The target is a peptidase C14 caspase domain-containing protein from Methanosarcina.

Target sequence: MTGKRVGLVIGNNYPDSDKQLRFAVADALAMKEVLLNKDICGFDEVEESIDDTLLDARIKIEKILKNANRDDLVFIYFSGHGKKHLDNGLRLLFKDAREDYPLATSLNFDYINRCMKYPSLKSVIT

Starting minibinder: SDEEAIELAKKVLGVEEIFFDEETSEKLFFRYYKKLKENKYTETHIIYNRERNVLIIIHAVIEDE

Every structure and binding outcome here comes from computation, and none has been measured.

The first variant is K11Y/L55M. In the starting design, which serves as the reference, K11 in helix 1 rests against target I40 and hydrogen-bonds to its backbone, while L55 in strand 4 contacts target F75. The variant scores below the reference and is dropped. Y11 touches target V34 and I40 without the hydrogen bond, M55 keeps leucine's contacts, and binder E4 loses its salt bridge to target R5. The lost polar contacts may matter, but neither swap can be singled out.

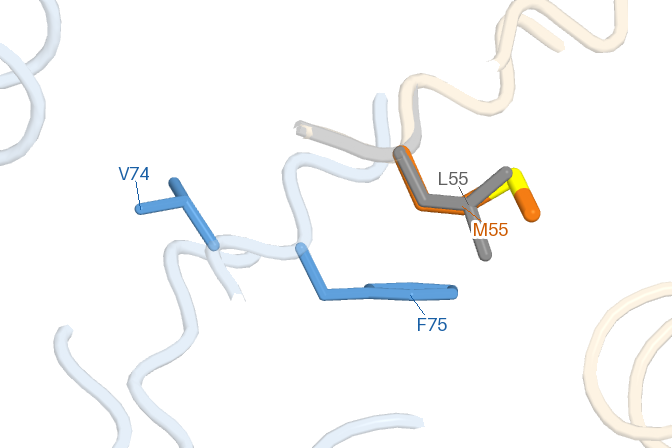
L55M beside target V74 and F75, with the old side chain gray, the new one orange and target residues blue. Dashes in these pictures mark polar contacts in a single prediction; the text goes by what most predictions agree on, which may be fewer bonds.

Y32I/H45G changes Y32, which has no stable target contact, and H45, which lies against target L90 and F109. Predicted binding is about the same, so the reference stands. Neither new residue engages the target steadily, suggesting that the histidine's packing is dispensable.

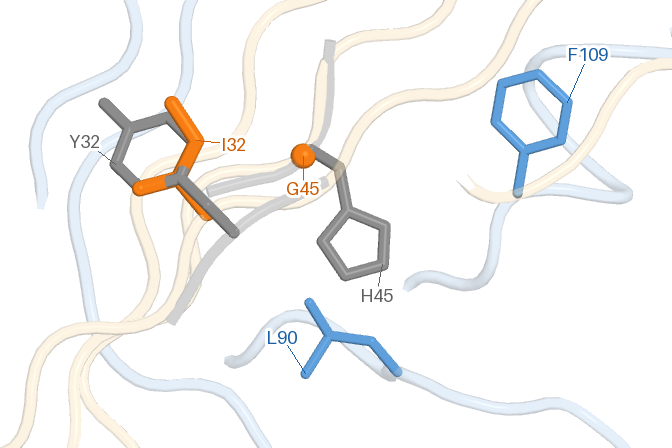
H45G and Y32I with target L90 and F109.

In E4Q/R52K, the replaced residues are E4, partner of target R5, and loop residue R52, which hydrogen-bonds to the target backbone at L65, M116 and Y118. The variant scores level with the reference and is not kept. Q4 makes no lasting contact, while K52 lies against target M116 and bonds to S120. Neither the salt bridge nor arginine's particular bonds appear essential.

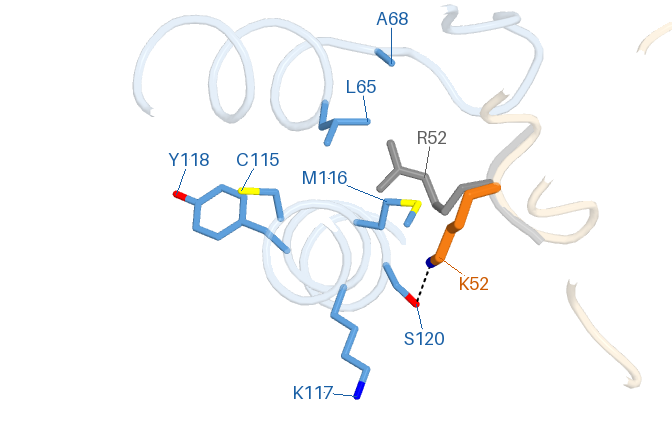
R52K among target L65, M116, Y118 and S120.

I47M/H59L alters I47, which touches target F109, and H59, whose backbone pairs with target F78 and G80. Predicted binding hardly moves, and the reference stays. M47 and L59 preserve those contacts, probably because methionine is also hydrophobic and backbone pairing needs no specific side chain.

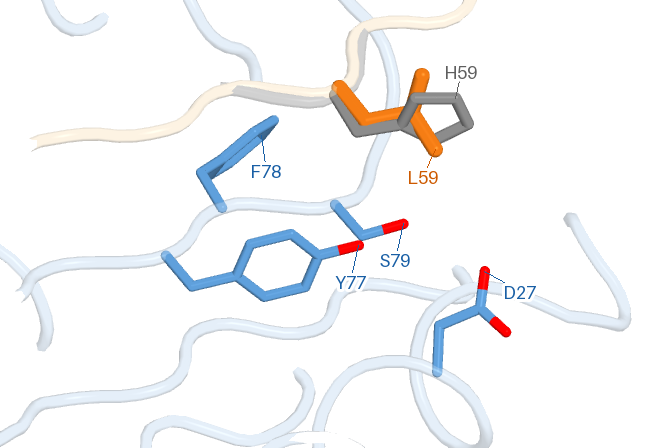
H59L near target D27, Y77, F78 and S79.

E4K/A60G reverses the charge facing target R5 and removes a methyl group resting on target L90. This scores about even with the reference and is set aside. K4 only grazes target M1, and G60 grazes target G80. Binder I56 and I58 pick up target F109 and L90 respectively, which may offset the losses.

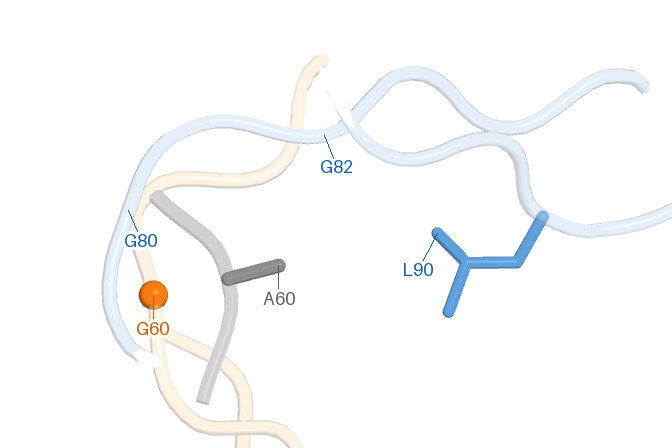
A60G with target G80, G82 and L90.

V54G/L55Y changes neighbours in strand 4: V54 sits among target L65, V74 and M116, and L55 meets target F75. Predicted binding is weaker, and both swaps are discarded. Y55 keeps F75 and adds target L73, but G54 scarcely reaches the target. Glycine plausibly leaves a hydrophobic gap and loosens the strand, though the bulkier tyrosine could also contribute.

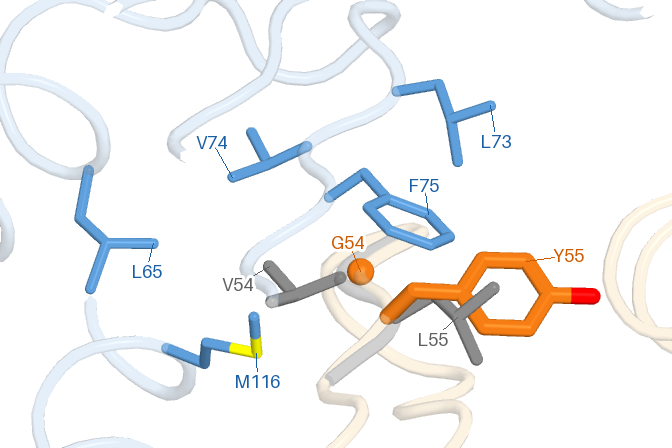
L55Y and V54G against target L65, L73, V74, F75 and M116.

K27Y/H59Q replaces K27, hydrogen-bonded to target N113, and H59, which engages the target only through its backbone. The variant scores above the reference and takes its place. Y27 has no steady contact, whereas Q59 retains the backbone pairing and both touches and hydrogen-bonds to target Y77. Binder helix 1 also gains packing, through E4 on target R5 and L73 and through L8 on target F75. Any of these additions could help, and the two swaps cannot be separated.

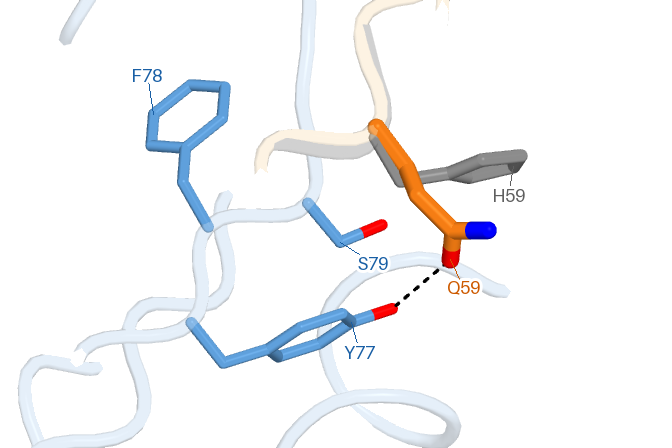
H59Q beside target Y77, F78 and S79.

Y32Q/H45Q puts glutamine in place of Y32, still without a stable contact, and H45, now touching only target L90. Predicted binding is stronger, making this the new reference. Q45 keeps L90, and Q32 finds no steady partner. Elsewhere, binder Y33 gains a hydrogen bond to target K84, and binder E63 a salt bridge to target K19. The swapped residues' own contacts do not explain the gain, which may be indirect.

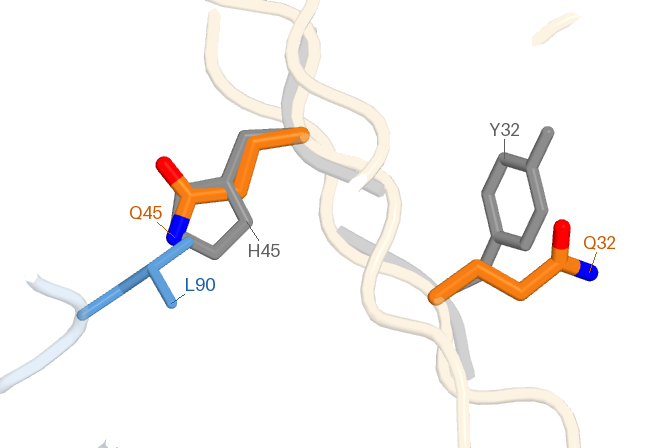
H45Q and Y32Q with target L90.

I47Y/Q59L enlarges the residue on target F109 and replaces the glutamine bonded to target Y77. The result is roughly a tie, so the reference holds. Y47 spans target F109 and M116, while L59 keeps only its backbone pairing. Either the Y77 contact is worth little or the added packing compensates for it.

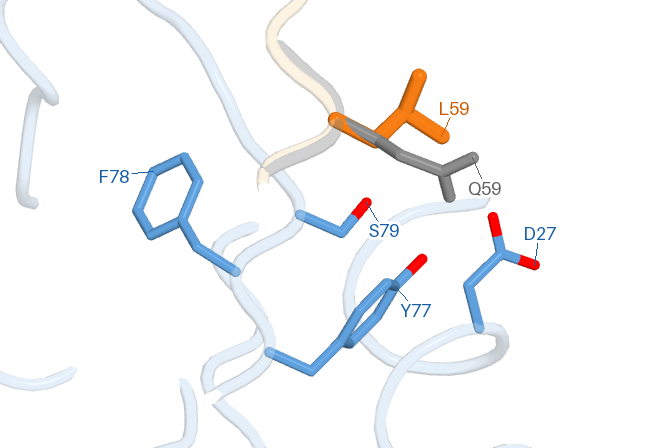
Q59L near target D27, Y77, F78 and S79.

N53Y/I57V changes N53, which bonds to the backbone of target D72 and touches L73, and I57, which lies on target F75 and Y77. Predicted binding is essentially unchanged, and neither swap is adopted. Y53 exchanges the D72 bond for packing, and V57 keeps isoleucine's partners. Both still pair with the target strand, which may explain the tolerance.

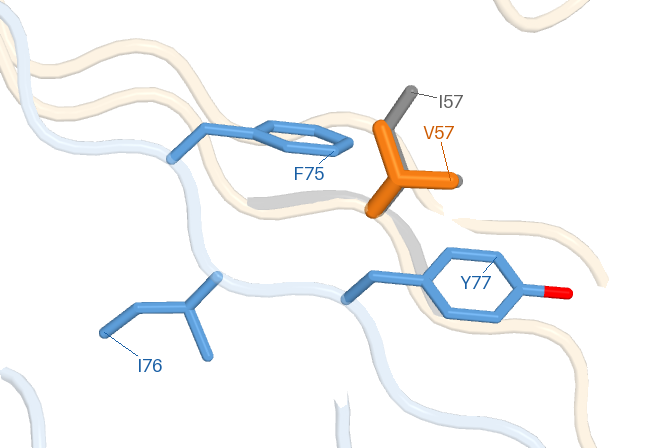
I57V against target F75, I76 and Y77.

N49S/N53W shortens N49, which contacts target M116, and again replaces the asparagine bonded to target D72. It scores below the reference and is dropped. S49 only brushes M116, and W53 lies along target D71, D72 and L73 without the D72 bond. Since the Y53 variant tolerates losing that bond, reduced M116 contact or tryptophan's bulk seems the likelier cause.

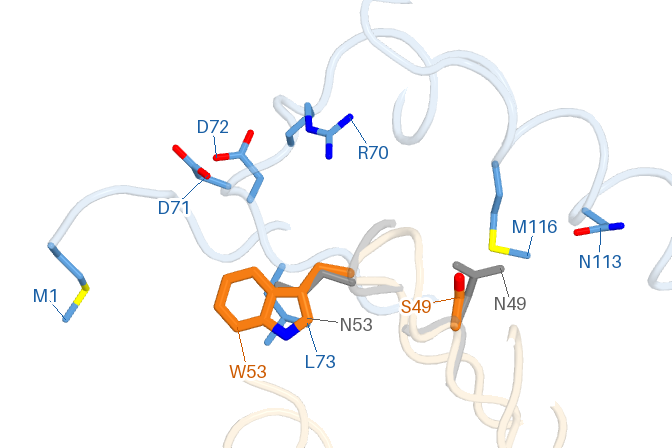
N53W and N49S with target D71, D72, L73 and M116.

L8M/I47K alters two hydrophobic contacts, L8 with target C41, F43 and F75, and I47 with target F109. Predicted binding is weaker, leaving the reference in place. M8 keeps C41 and F43 but trades F75 for target R5, and K47 still touches F109. Variants with methionine or tyrosine at 47 hold level, so a charge beside this aromatic ring may be costly, although the shift at 8 could equally be responsible.

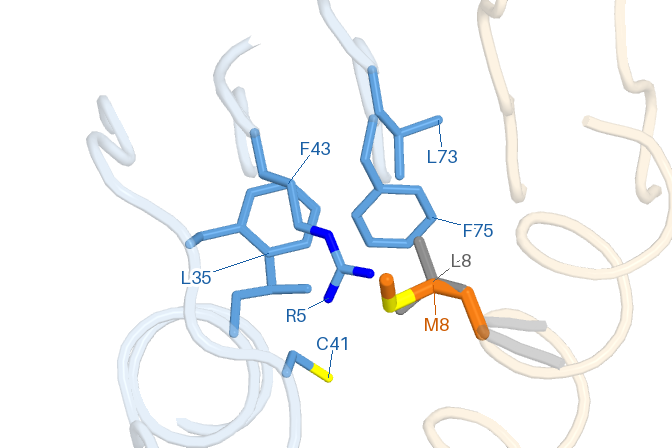
L8M among target R5, C41, F43 and F75.

V54T/I57L adds a hydroxyl where V54 meets target L65, V74 and M116, and reshapes the side chain on target F75 and Y77. The variant scores on a par with the reference, which is retained. T54 loses L65 but holds the others, and L57 keeps its predecessor's contacts. Threonine's valine-like branching probably preserves packing that glycine cannot supply.

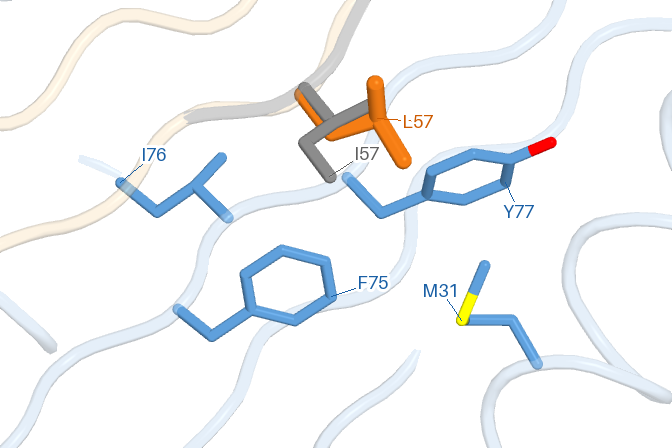
I57L with target M31, F75, I76 and Y77.

L8Y/L55T replaces two leucines that both touch target F75, with L8 also reaching target C41 and F43. It scores far below the reference and is discarded. Y8 retains only C41, and binder E4 loses its hold on target R5 and L73, while T55 keeps F75 and its backbone pairing. Tyrosine may fit poorly and displace helix 1, and the smaller, more polar threonine may weaken the same hydrophobic cluster.

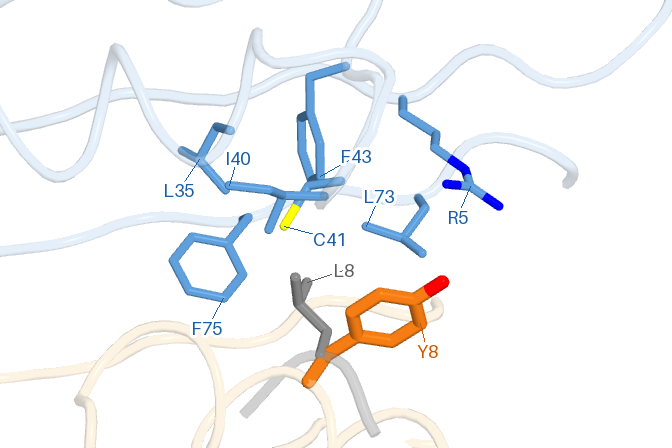
L8Y among target R5, C41, F43, L73 and F75.

E4Q/L8A neutralizes E4, which touches target M1, R5 and L73 and forms the R5 salt bridge, and trims the leucine on target C41, F43 and F75. Predicted binding is weaker, so the reference remains. Q4 just skims R5 and L73, and A8 has no stable contact. Lost leucine packing is the likelier cause, because E4Q is tolerated alongside R52K, albeit in the starting design.

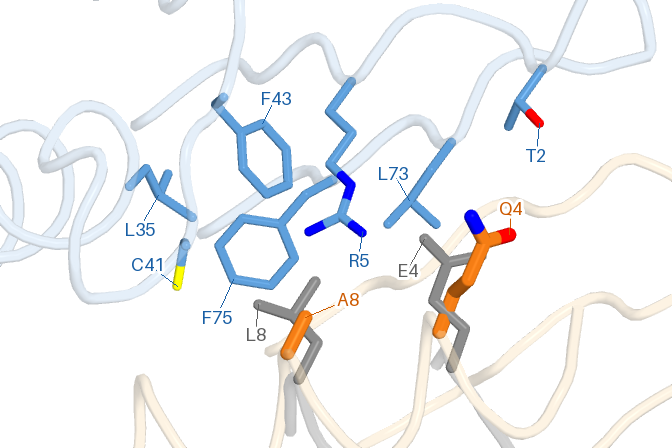
L8A and E4Q with target R5, C41, F43, L73 and F75.

E4F/I58F puts aromatic rings in place of E4, on target M1, R5 and L73, and I58, on target F78 and L92. The variant scores above the reference and replaces it. F4 gives up the salt bridge but packs against target R5, C41, F43 and L73, while binder L8 shifts from target C41 to L35. F58 contacts target L90, L92 and I112. Fuller coverage of hydrophobic surface probably helps, though either swap or both could supply the gain.

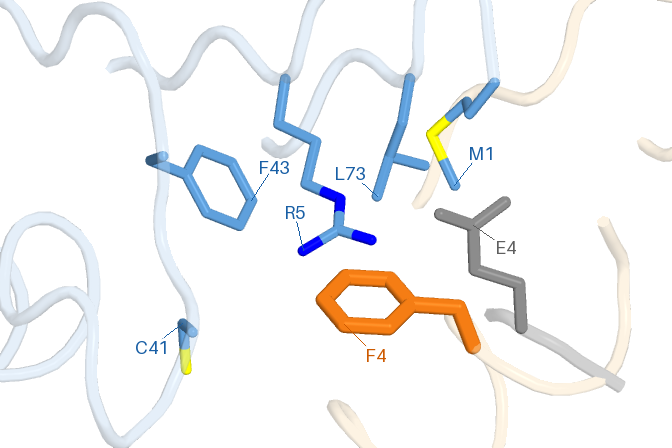
E4F among target M1, R5, C41, F43 and L73.

This variant is the best overall. It carries E4F/K27Y/Y32Q/H45Q/I58F/H59Q, its predicted binding is far stronger than the starting design's, and its interface is modelled with confidence.

Final sequence: SDEFAIELAKKVLGVEEIFFDEETSEYLFFRQYKKLKENKYTETQIIYNRERNVLIIFQAVIEDE

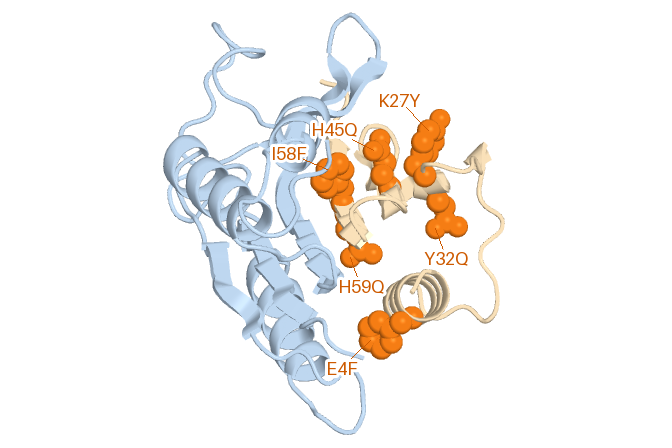
The final complex, with the target pale blue, the binder pale orange and side chains that differ from the start as orange spheres.

The predictions favor a binder that extends the target's sheet, with binder residues 53, 55, 57, 59 and 61 pairing backbone to backbone along target V74 to G82. Mostly hydrophobic side chains flank that pairing: valine or similarly shaped threonine at 54, leucine at 55, an aliphatic residue at 57 and, in the best design, phenylalanine at 58. Binder helix 1 covers the patch around target F43, L73 and F75, where the preferred combination is phenylalanine at 4 with leucine at 8. An uncharged residue with hydrophobic surface suits binder position 47, facing target F109, and binder N49 and R52 cover target M116. Glutamines at 45 and 59 accompany gains, though both positions appear tolerant.

The predictions disfavor replacing binder L8 or L55, as every variant that does so scores below its reference. Glycine at 54, lysine at 47, tyrosine at 11 and the N49S/N53W pair also warrant caution, bearing in mind that no swap is evaluated alone.